The target is the terminase small subunit from Paenibacillaceae.

Target sequence: MALTDKQMNFVNEYMKDMNGTAAYLRAGYKCTEEAARRAASRLLTNVDVMSEIGQRTDKMQEESGMSVQWVLDQYKEIIETNLKADPAVAKGALDSVAKHFGMFKDRTEIDLKVSKKLEEFFS

Starting minibinder sequence: SKAEEGLEEFEDIVKALVENLPLEDARKAVMILPYAFMKGFAKKGLLTPDVVERMNDIANKYLKEKEAQ

Backbone model:
Amino acid sequence: MALTDKQMNFVNEYMKDMNGTAAYLRAGYKCTEEAARRAASRLLTNVDVMSEIGQRTDKMQEESGMSVQWVLDQYKEIIETNLKADPAVAKGALDSVAKHFGMFKDRTEIDLKVSKKLEEFFS
Amino acid sequence: SKAEEGLEEFEDIVKALVENLPLEDARKAVMILPYAFMKGFAKKGLLTPDVVERMNDIANKYLKEKEAQ
């Protein structure tokens, strides 16, 4: 289905800062901020709205080099740096991973499981 | 729940990125990451307006805190 003019306006405003509430109000919907917050959240679950956002996000990634993979690489780097720099922080990170993926004896296996979990969620 | 697990993962990543990256890079991460998670939730049949609202709250919370520093 095609987007309405107001839905397209919403997408245009949303892509500026990823702020659904503000984008909804800037798109010209007349409502309270609380109503806009709920309505924007509903719009973001609309399959045609999500498809348009997806196309624009793909174009942004192509043009800028900023991507989901770049984000995941930064996250992995932060984890690895904290594991090296601060054993107390490393212990906390391992405990958090164990909570989500079960207990593992091998740090390399925990790192691999974290990467696989994120890949599965994003794929 | 599976939705709560996804929201915890989202928050863990956002917190780590915002706290450890320069503000400019943190903003870039927060621009891309919510859409990636919305796709993941939708694929699993877990995407609801409540989930989207909570993700937006999380992202705005950590960015706001960083911008205040």
């Amino acid at each position: 289905m095609a987007l309405t003019d107001k839905q397209m306006n919403f997408v245009n405003e949303y892509m500026k800062d990823m702020n659904g509430t503000a984008a909804y109000l800037r798109a010209g919907y007349k409502c309270t901020e609380e109503a806009a917050r709920r309505a924007a959240s509903r719009l973001l679950t609309n399959v045609d709205v999500m498809s348009e956002i997806g196309q624009r996000t793909d174009k942004m990634q192509e043009e800028s080099g900023m991507s989901v993979q770049w984000v995941l690489d930064q996250y992995k780097e932060i984890i690895e740096t904290n594991l090296k720099a601060d054993p107390a922080v490393a212990k906390g990170a391992l405990d958090s991973v164990a909570k989500h993926f079960g207990m593992f004896k091998d740090r390399t296996e925990i790192d691999l499981k974290v990467s696989k979990k994120l890949e599965e969620f994003f794929s | 729940s599976k939705a709560e697990e996804g929201l915890e993962e989202f928050e863990d990543i956002v917190k780590a990125l915002v706290e450890n990256l320069p503000l400019e890079d943190a903003r870039k991460a927060v621009m891309i990451l919510p859409y990636a998670f919305m796709k993941g939730f939708a694929k699993k049949g877990l995407l609801t307006p409540d989930v989207v609202e909570r993700m937006n709250d999380i992202a705005n919370k950590y960015l706001k805190e960083k911008e205040a520093q």

All structures and binding outcomes here are computed, and none has been measured.

The binder's F37 rests on target F121 and F122, while its G40 grazes F121. Would F37M/G40A make the binder better? Probably not; predicted binding looks unchanged, and the start remains the running best. Neither new residue holds a steady contact, so the ring at 37 appears dispensable, at least in this pairing.

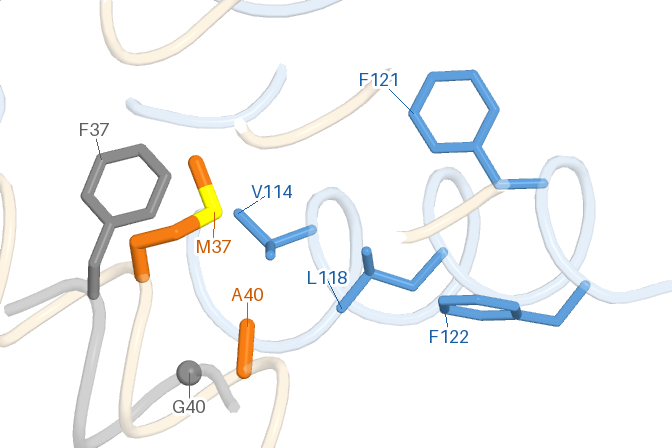
F37M/G40A near target F121 and F122, with old side chains gray, new ones orange and target residues blue. These views use one predicted model apiece and draw its polar contacts as dashes; the text follows the consensus of the predictions, so the two can differ.

How does D25M/I32W affect recognition, given that D25 brushes target W70 and I32 lies against target M60, M66 and V68? Predicted recognition suffers, and the edits are dropped. The binder no longer has a reliable placement. Tryptophan may be too bulky for this patch, though either edit could be responsible.

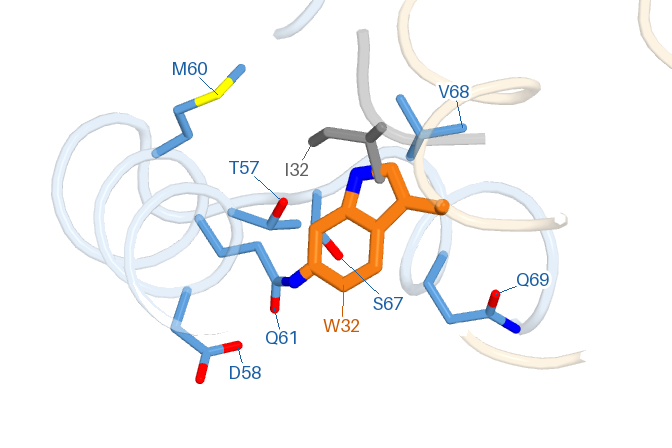
I32W among target M60, Q61 and V68.

Binder L33 just reaches target V71, and the binder's loop residue L47 covers target T45 and M50. How does L33V/L47P compare with the running best? It is predicted to bind far more weakly, with no trustworthy bound arrangement, and is set aside. Proline may distort the loop, and valine suits a helix less well than leucine.

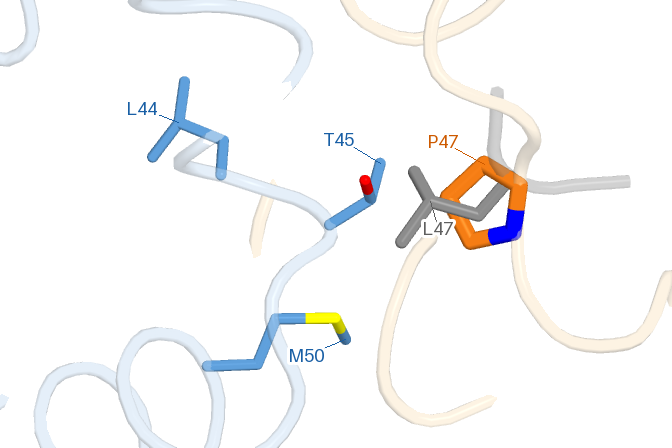
L47P beside target L44, T45 and M50.

What does A29F/P49I do to affinity, when A29 skims target W70 and V71 and P49 meets target R42 and T45? It reduces predicted affinity and is discarded. The binder's position becomes uncertain, so contacts cannot explain the loss; crowding by phenylalanine is one possibility.

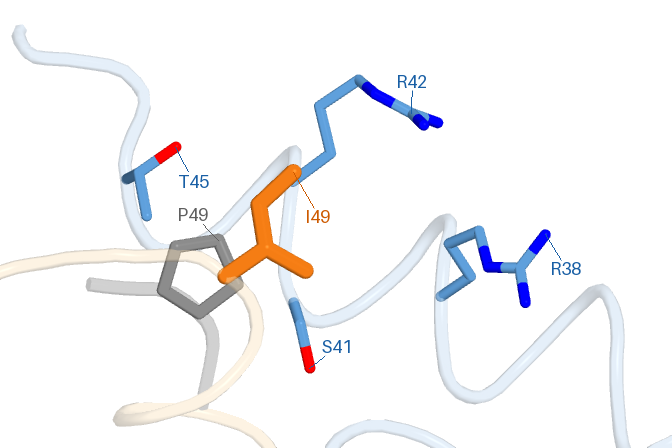
P49I near target S41, R42 and T45.

Binder I13 leans on target Y75, and binder L33 sits at the edge of target V71. Would I13M/L33E help? Probably not; it looks worse, so the start stands. No convincing complex emerges. Placing a charge beside nonpolar V71 could be costly, although this round does not separate the edits.

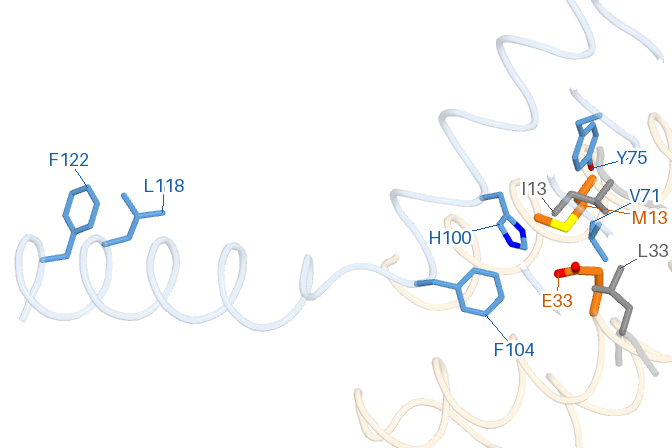
I13M/L33E with target V71 and Y75.

Binder Y35 spans target M50, I53, G54 and T57, while binder E53 forms a salt bridge with target R37 near the target's like-charged E34. What is the effect of Y35E/E53Q on recognition? It looks essentially the same in the prediction, and neither edit is kept. E35 retains only T57, and Q53 lies against target R37 and S41. Relief of charge repulsion might offset the lost contacts.

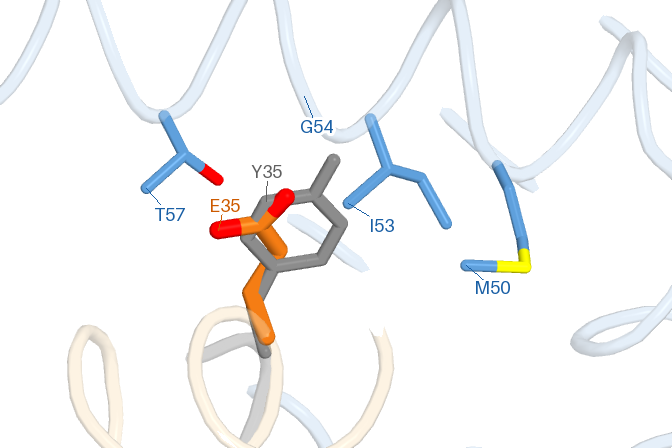
Y35E facing target M50, I53, G54 and T57.

In the binder's first helix, E9 touches target L118; in its third, N60 grazes target N19. How does E9M/N60Q bind compared with the running best? Much more tightly, by prediction, and it becomes the running best. M9 nestles among target H100, F101, K117, L118 and F121, and Q60 hydrogen-bonds to N19. Binder D12 also gains a hydrogen bond to H100. A flexible hydrophobic chain probably suits this largely nonpolar pocket better than a carboxylate, though both edits may contribute.

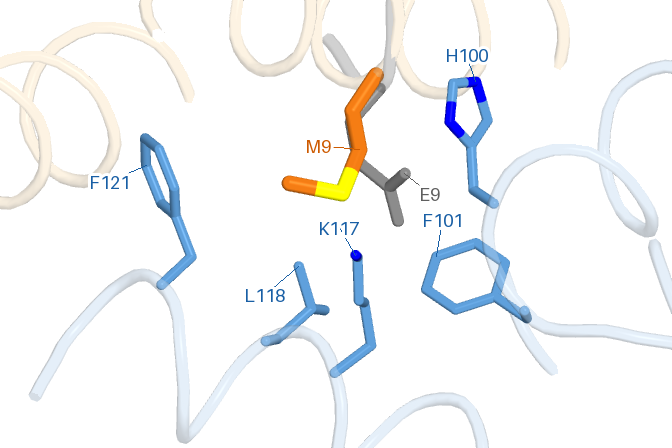
E9M among target H100, F101, K117, L118 and F121.

Binder I32 now contacts target M60, Q61, M66, V68 and V71, and binder K44 lies along target F121. What does I32W/K44E do to affinity? Modelled affinity falls, so the pair is dropped. W32 trades M60 for target S67, E44 has no lasting contact, and binder M9 loses target F101 and K117. Both rounds containing I32W fare worse, hinting that the large ring fits poorly.

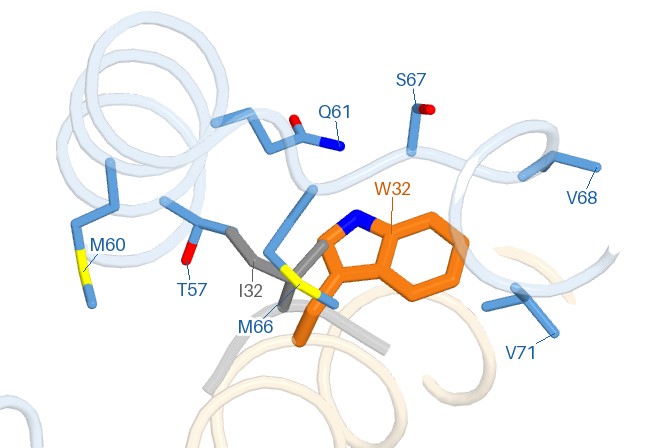
I32W beside target M60, M66, S67 and V68.

Would M9N/E53H improve the binder, with M9 filling the pocket around target L118 and F121, and E53 pairing with target R37? Probably not; it looks far worse and is discarded. N9 keeps only target H100, and H53 replaces the salt bridge with a hydrogen bond. Since losing that bridge was tolerated in Y35E/E53Q, the lost hydrophobic packing at 9 is the likelier cause.

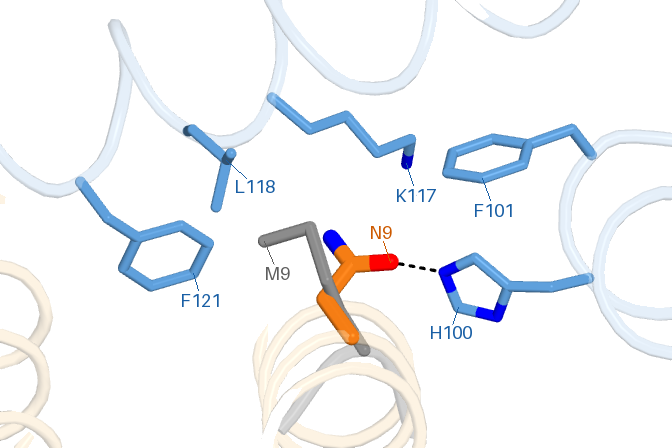
M9N near target H100, L118 and F121.

Binder E8 forms a salt bridge with target K99, and binder I32 occupies the patch around target M66 and V68. How does recognition respond to E8K/I32D? It is predicted to suffer badly, and the edits are dropped. The binder cannot be placed with confidence. Aspartate would plausibly bury a charge among nonpolar groups, while lysine could repel K99.

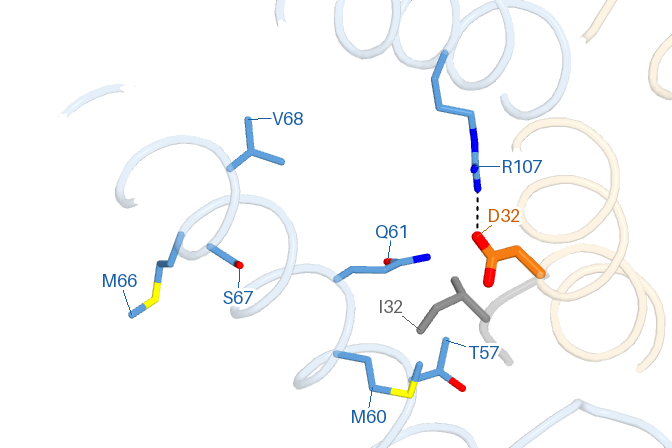
I32D among target M60, M66 and V68.

Binder D25 rests on target W70, while binder G40 scarcely reaches target F121 and F122. How does D25T/G40A compare with the running best? It is expected to bind more tightly, and both edits carry forward. A40 now presses against both phenylalanines, whereas T25 only brushes target M66 and W70. The added methyl may fill a gap and steady the helix. G40A brought no gain alongside F37M, so it may need F37, or D25T may matter.

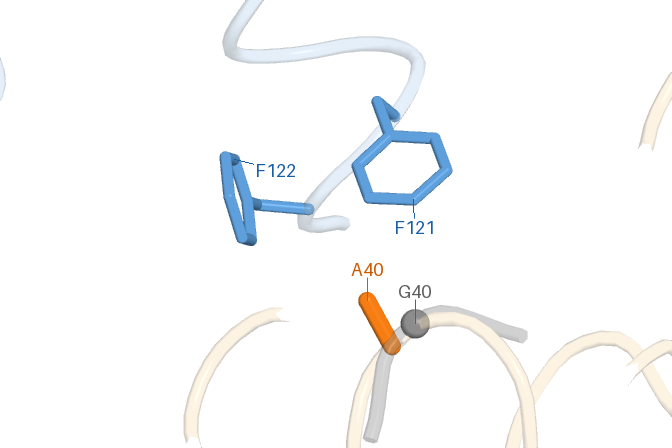
G40A facing target F121 and F122.

What happens to affinity with F37I/L47Y, which replaces the residues covering target F121 and F122 and target T45 and M50, respectively? Predicted affinity drops sharply, and the running best stands. I37 keeps only F122, while Y47 still reaches T45 and M50. Because F37M/G40A was tolerated, lost contact at 37 seems an insufficient explanation; isoleucine's branching or tyrosine's bulk may be the trouble.

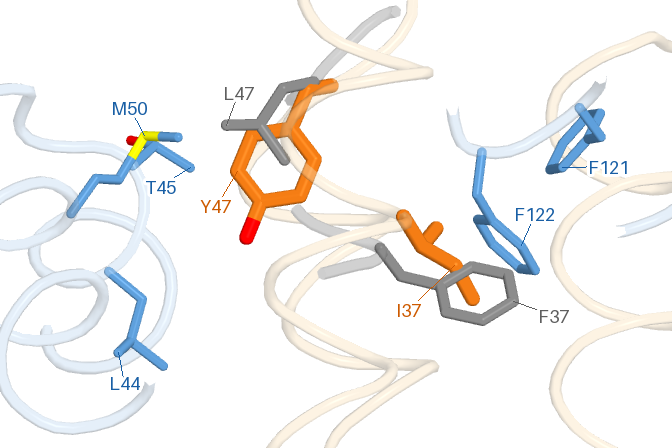
F37I/L47Y with target T45, M50, F121 and F122.

Binder D12 hydrogen-bonds to target S96 and touches target V97, and binder K28 meets target M66. Would D12E/K28I make the binder better? Probably not; it looks unchanged and is not adopted. E12 keeps the hydrogen bond and adds a salt bridge to target K117, while I28 reaches target M60, S64 and M66. Contacts lost elsewhere may cancel these gains.

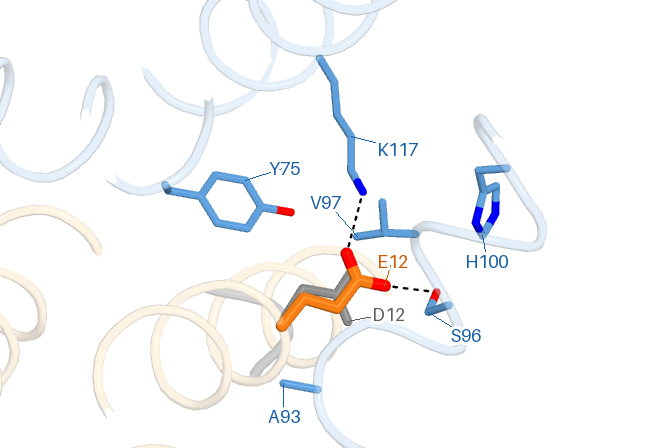
D12E near target S96, V97 and K117.

Binder M31 lies against target M18 and M60, whereas binder M55 has no regular partner. What does M31R/M55L mean for recognition? Computed recognition stays about the same, so the running best is retained. R31 hydrogen-bonds to the backbone of target M15 and K16 and touches target D17 and M18. Arginine's long stem and polar tip may together make up for the methionine.

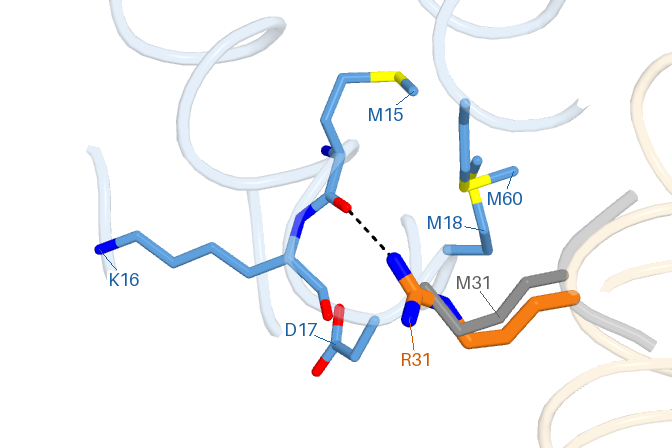
M31R beside target M15, K16, D17 and M18.

Binder V52 sits on target S41 and L44, and binder N56 skims target M18 and G20. How does V52M/N56H bind relative to the running best? More weakly, the prediction says, and it is dropped. M52 keeps the same partners, H56 meets target N19, and binder P49 loses target T45. The larger side chains may nudge the third helix out of position.

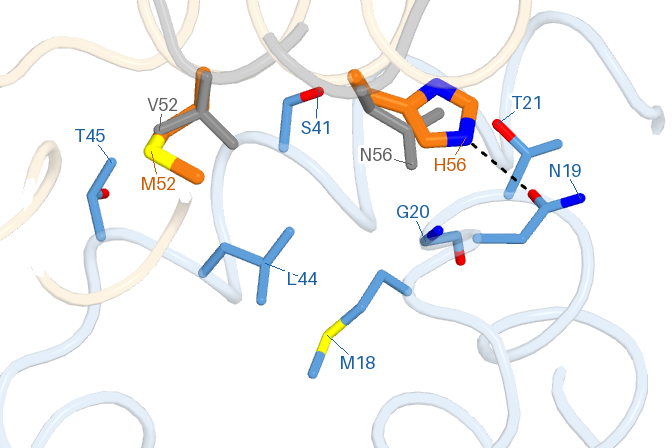
V52M/N56H near target N19, S41 and L44.

What does E8Q/L33V do to affinity, now that E8 grazes target H100 and L33 rests on target V71? It lowers predicted affinity and is not kept. Q8 brushes target S96 and V33 still meets V71, so the contacts explain little. Both rounds containing L33V lose ground, perhaps because valine is a poorer helix former.

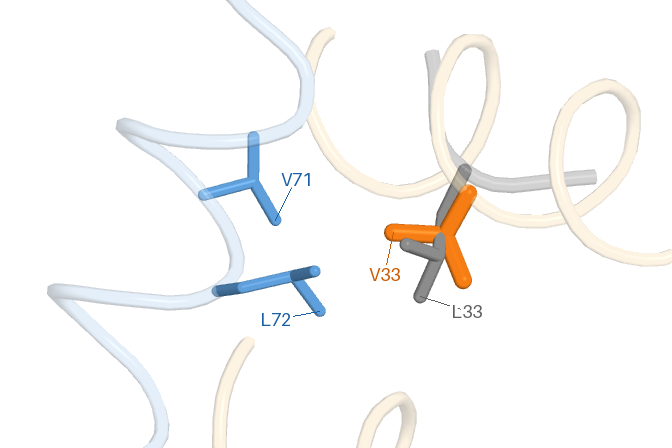
L33V beside target V71 and L72.

Binder Y35 still spans target M50, I53, G54 and T57, with binder L47 on target T45 and M50. Would Y35Q/L47S be an improvement? Probably not; it looks much worse and is set aside. Q35 keeps I53 and T57, and S47 hardly reaches T45, so neither covers M50. Y35E/E53Q was tolerated, which casts more suspicion on losing the leucine.

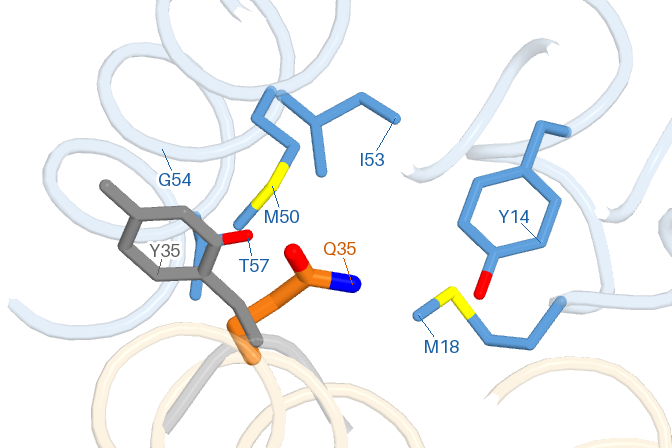
Y35Q facing target M50, I53, G54 and T57.

Binder K2 makes no lasting contact, and P34, within the binder's second helix, lightly touches target Y14. How does K2E/P34L affect recognition? Predicted recognition improves, and the pair joins the running best. E2 has no steady partner either, but L34 settles on target M18, as does binder V30, and binder M31 gains target M15. Replacing proline probably regularises the helix while adding nonpolar surface, though a contribution from K2E cannot be excluded.

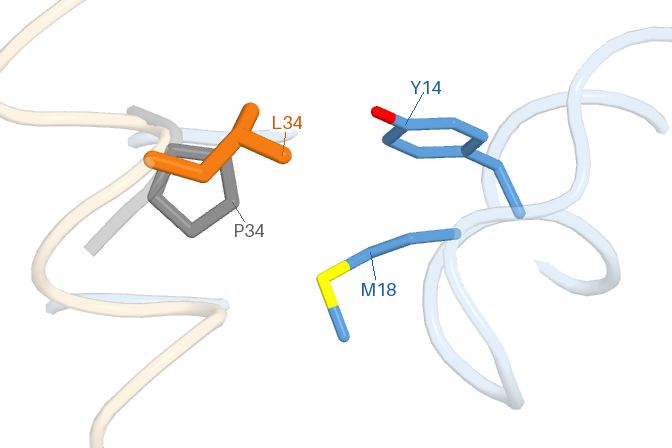
P34L near target Y14 and M18.

The best design overall carries K2E/E9M/D25T/P34L/G40A/N60Q. It is predicted to bind far better than the start, with a confidently modelled interface.

Final sequence: SEAEEGLEMFEDIVKALVENLPLETARKAVMILLYAFMKAFAKKGLLTPDVVERMNDIAQKYLKEKEAQ

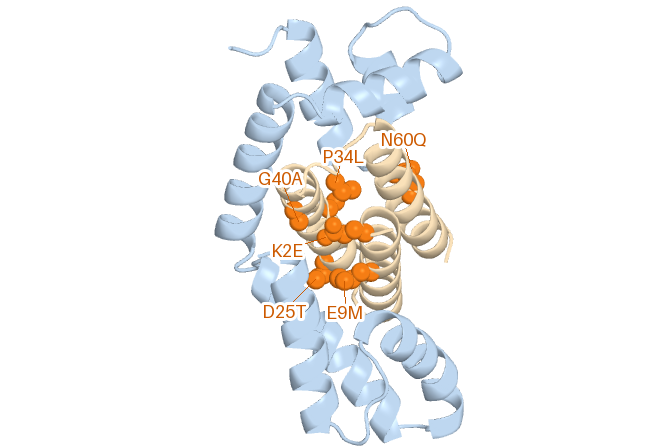
The final complex, with the target pale blue, the binder pale orange and side chains that differ from the start as orange spheres.

The predictions favor a broad hydrophobic face with polar contacts around it. Binder M9, F37, A40 and F41 gather around target L118, F121 and F122, with methionine preferred to the polar options tried at 9. Medium-sized aliphatic side chains suit binder position 32 against target M60, M66 and V68, and leucine suits 33 against target V71, 34 against target M18, and 47 against target T45 and M50. On the polar side, binder D12 hydrogen-bonds to target S96 and H100, binder Q60 bonds to the backbone of target D17, and binder E53 and D57 pair with target R37. Binder positions 12, 28, 31, 35, 37 and 53 each tolerate at least one replacement.

Because the edits come in pairs, these preferences remain inferences. Within that limit, the predictions favor avoiding charge at binder positions 32 and 33, tryptophan at 32, proline at 34, larger residues at 52 and 56 together, and proline, tyrosine or serine in place of L47.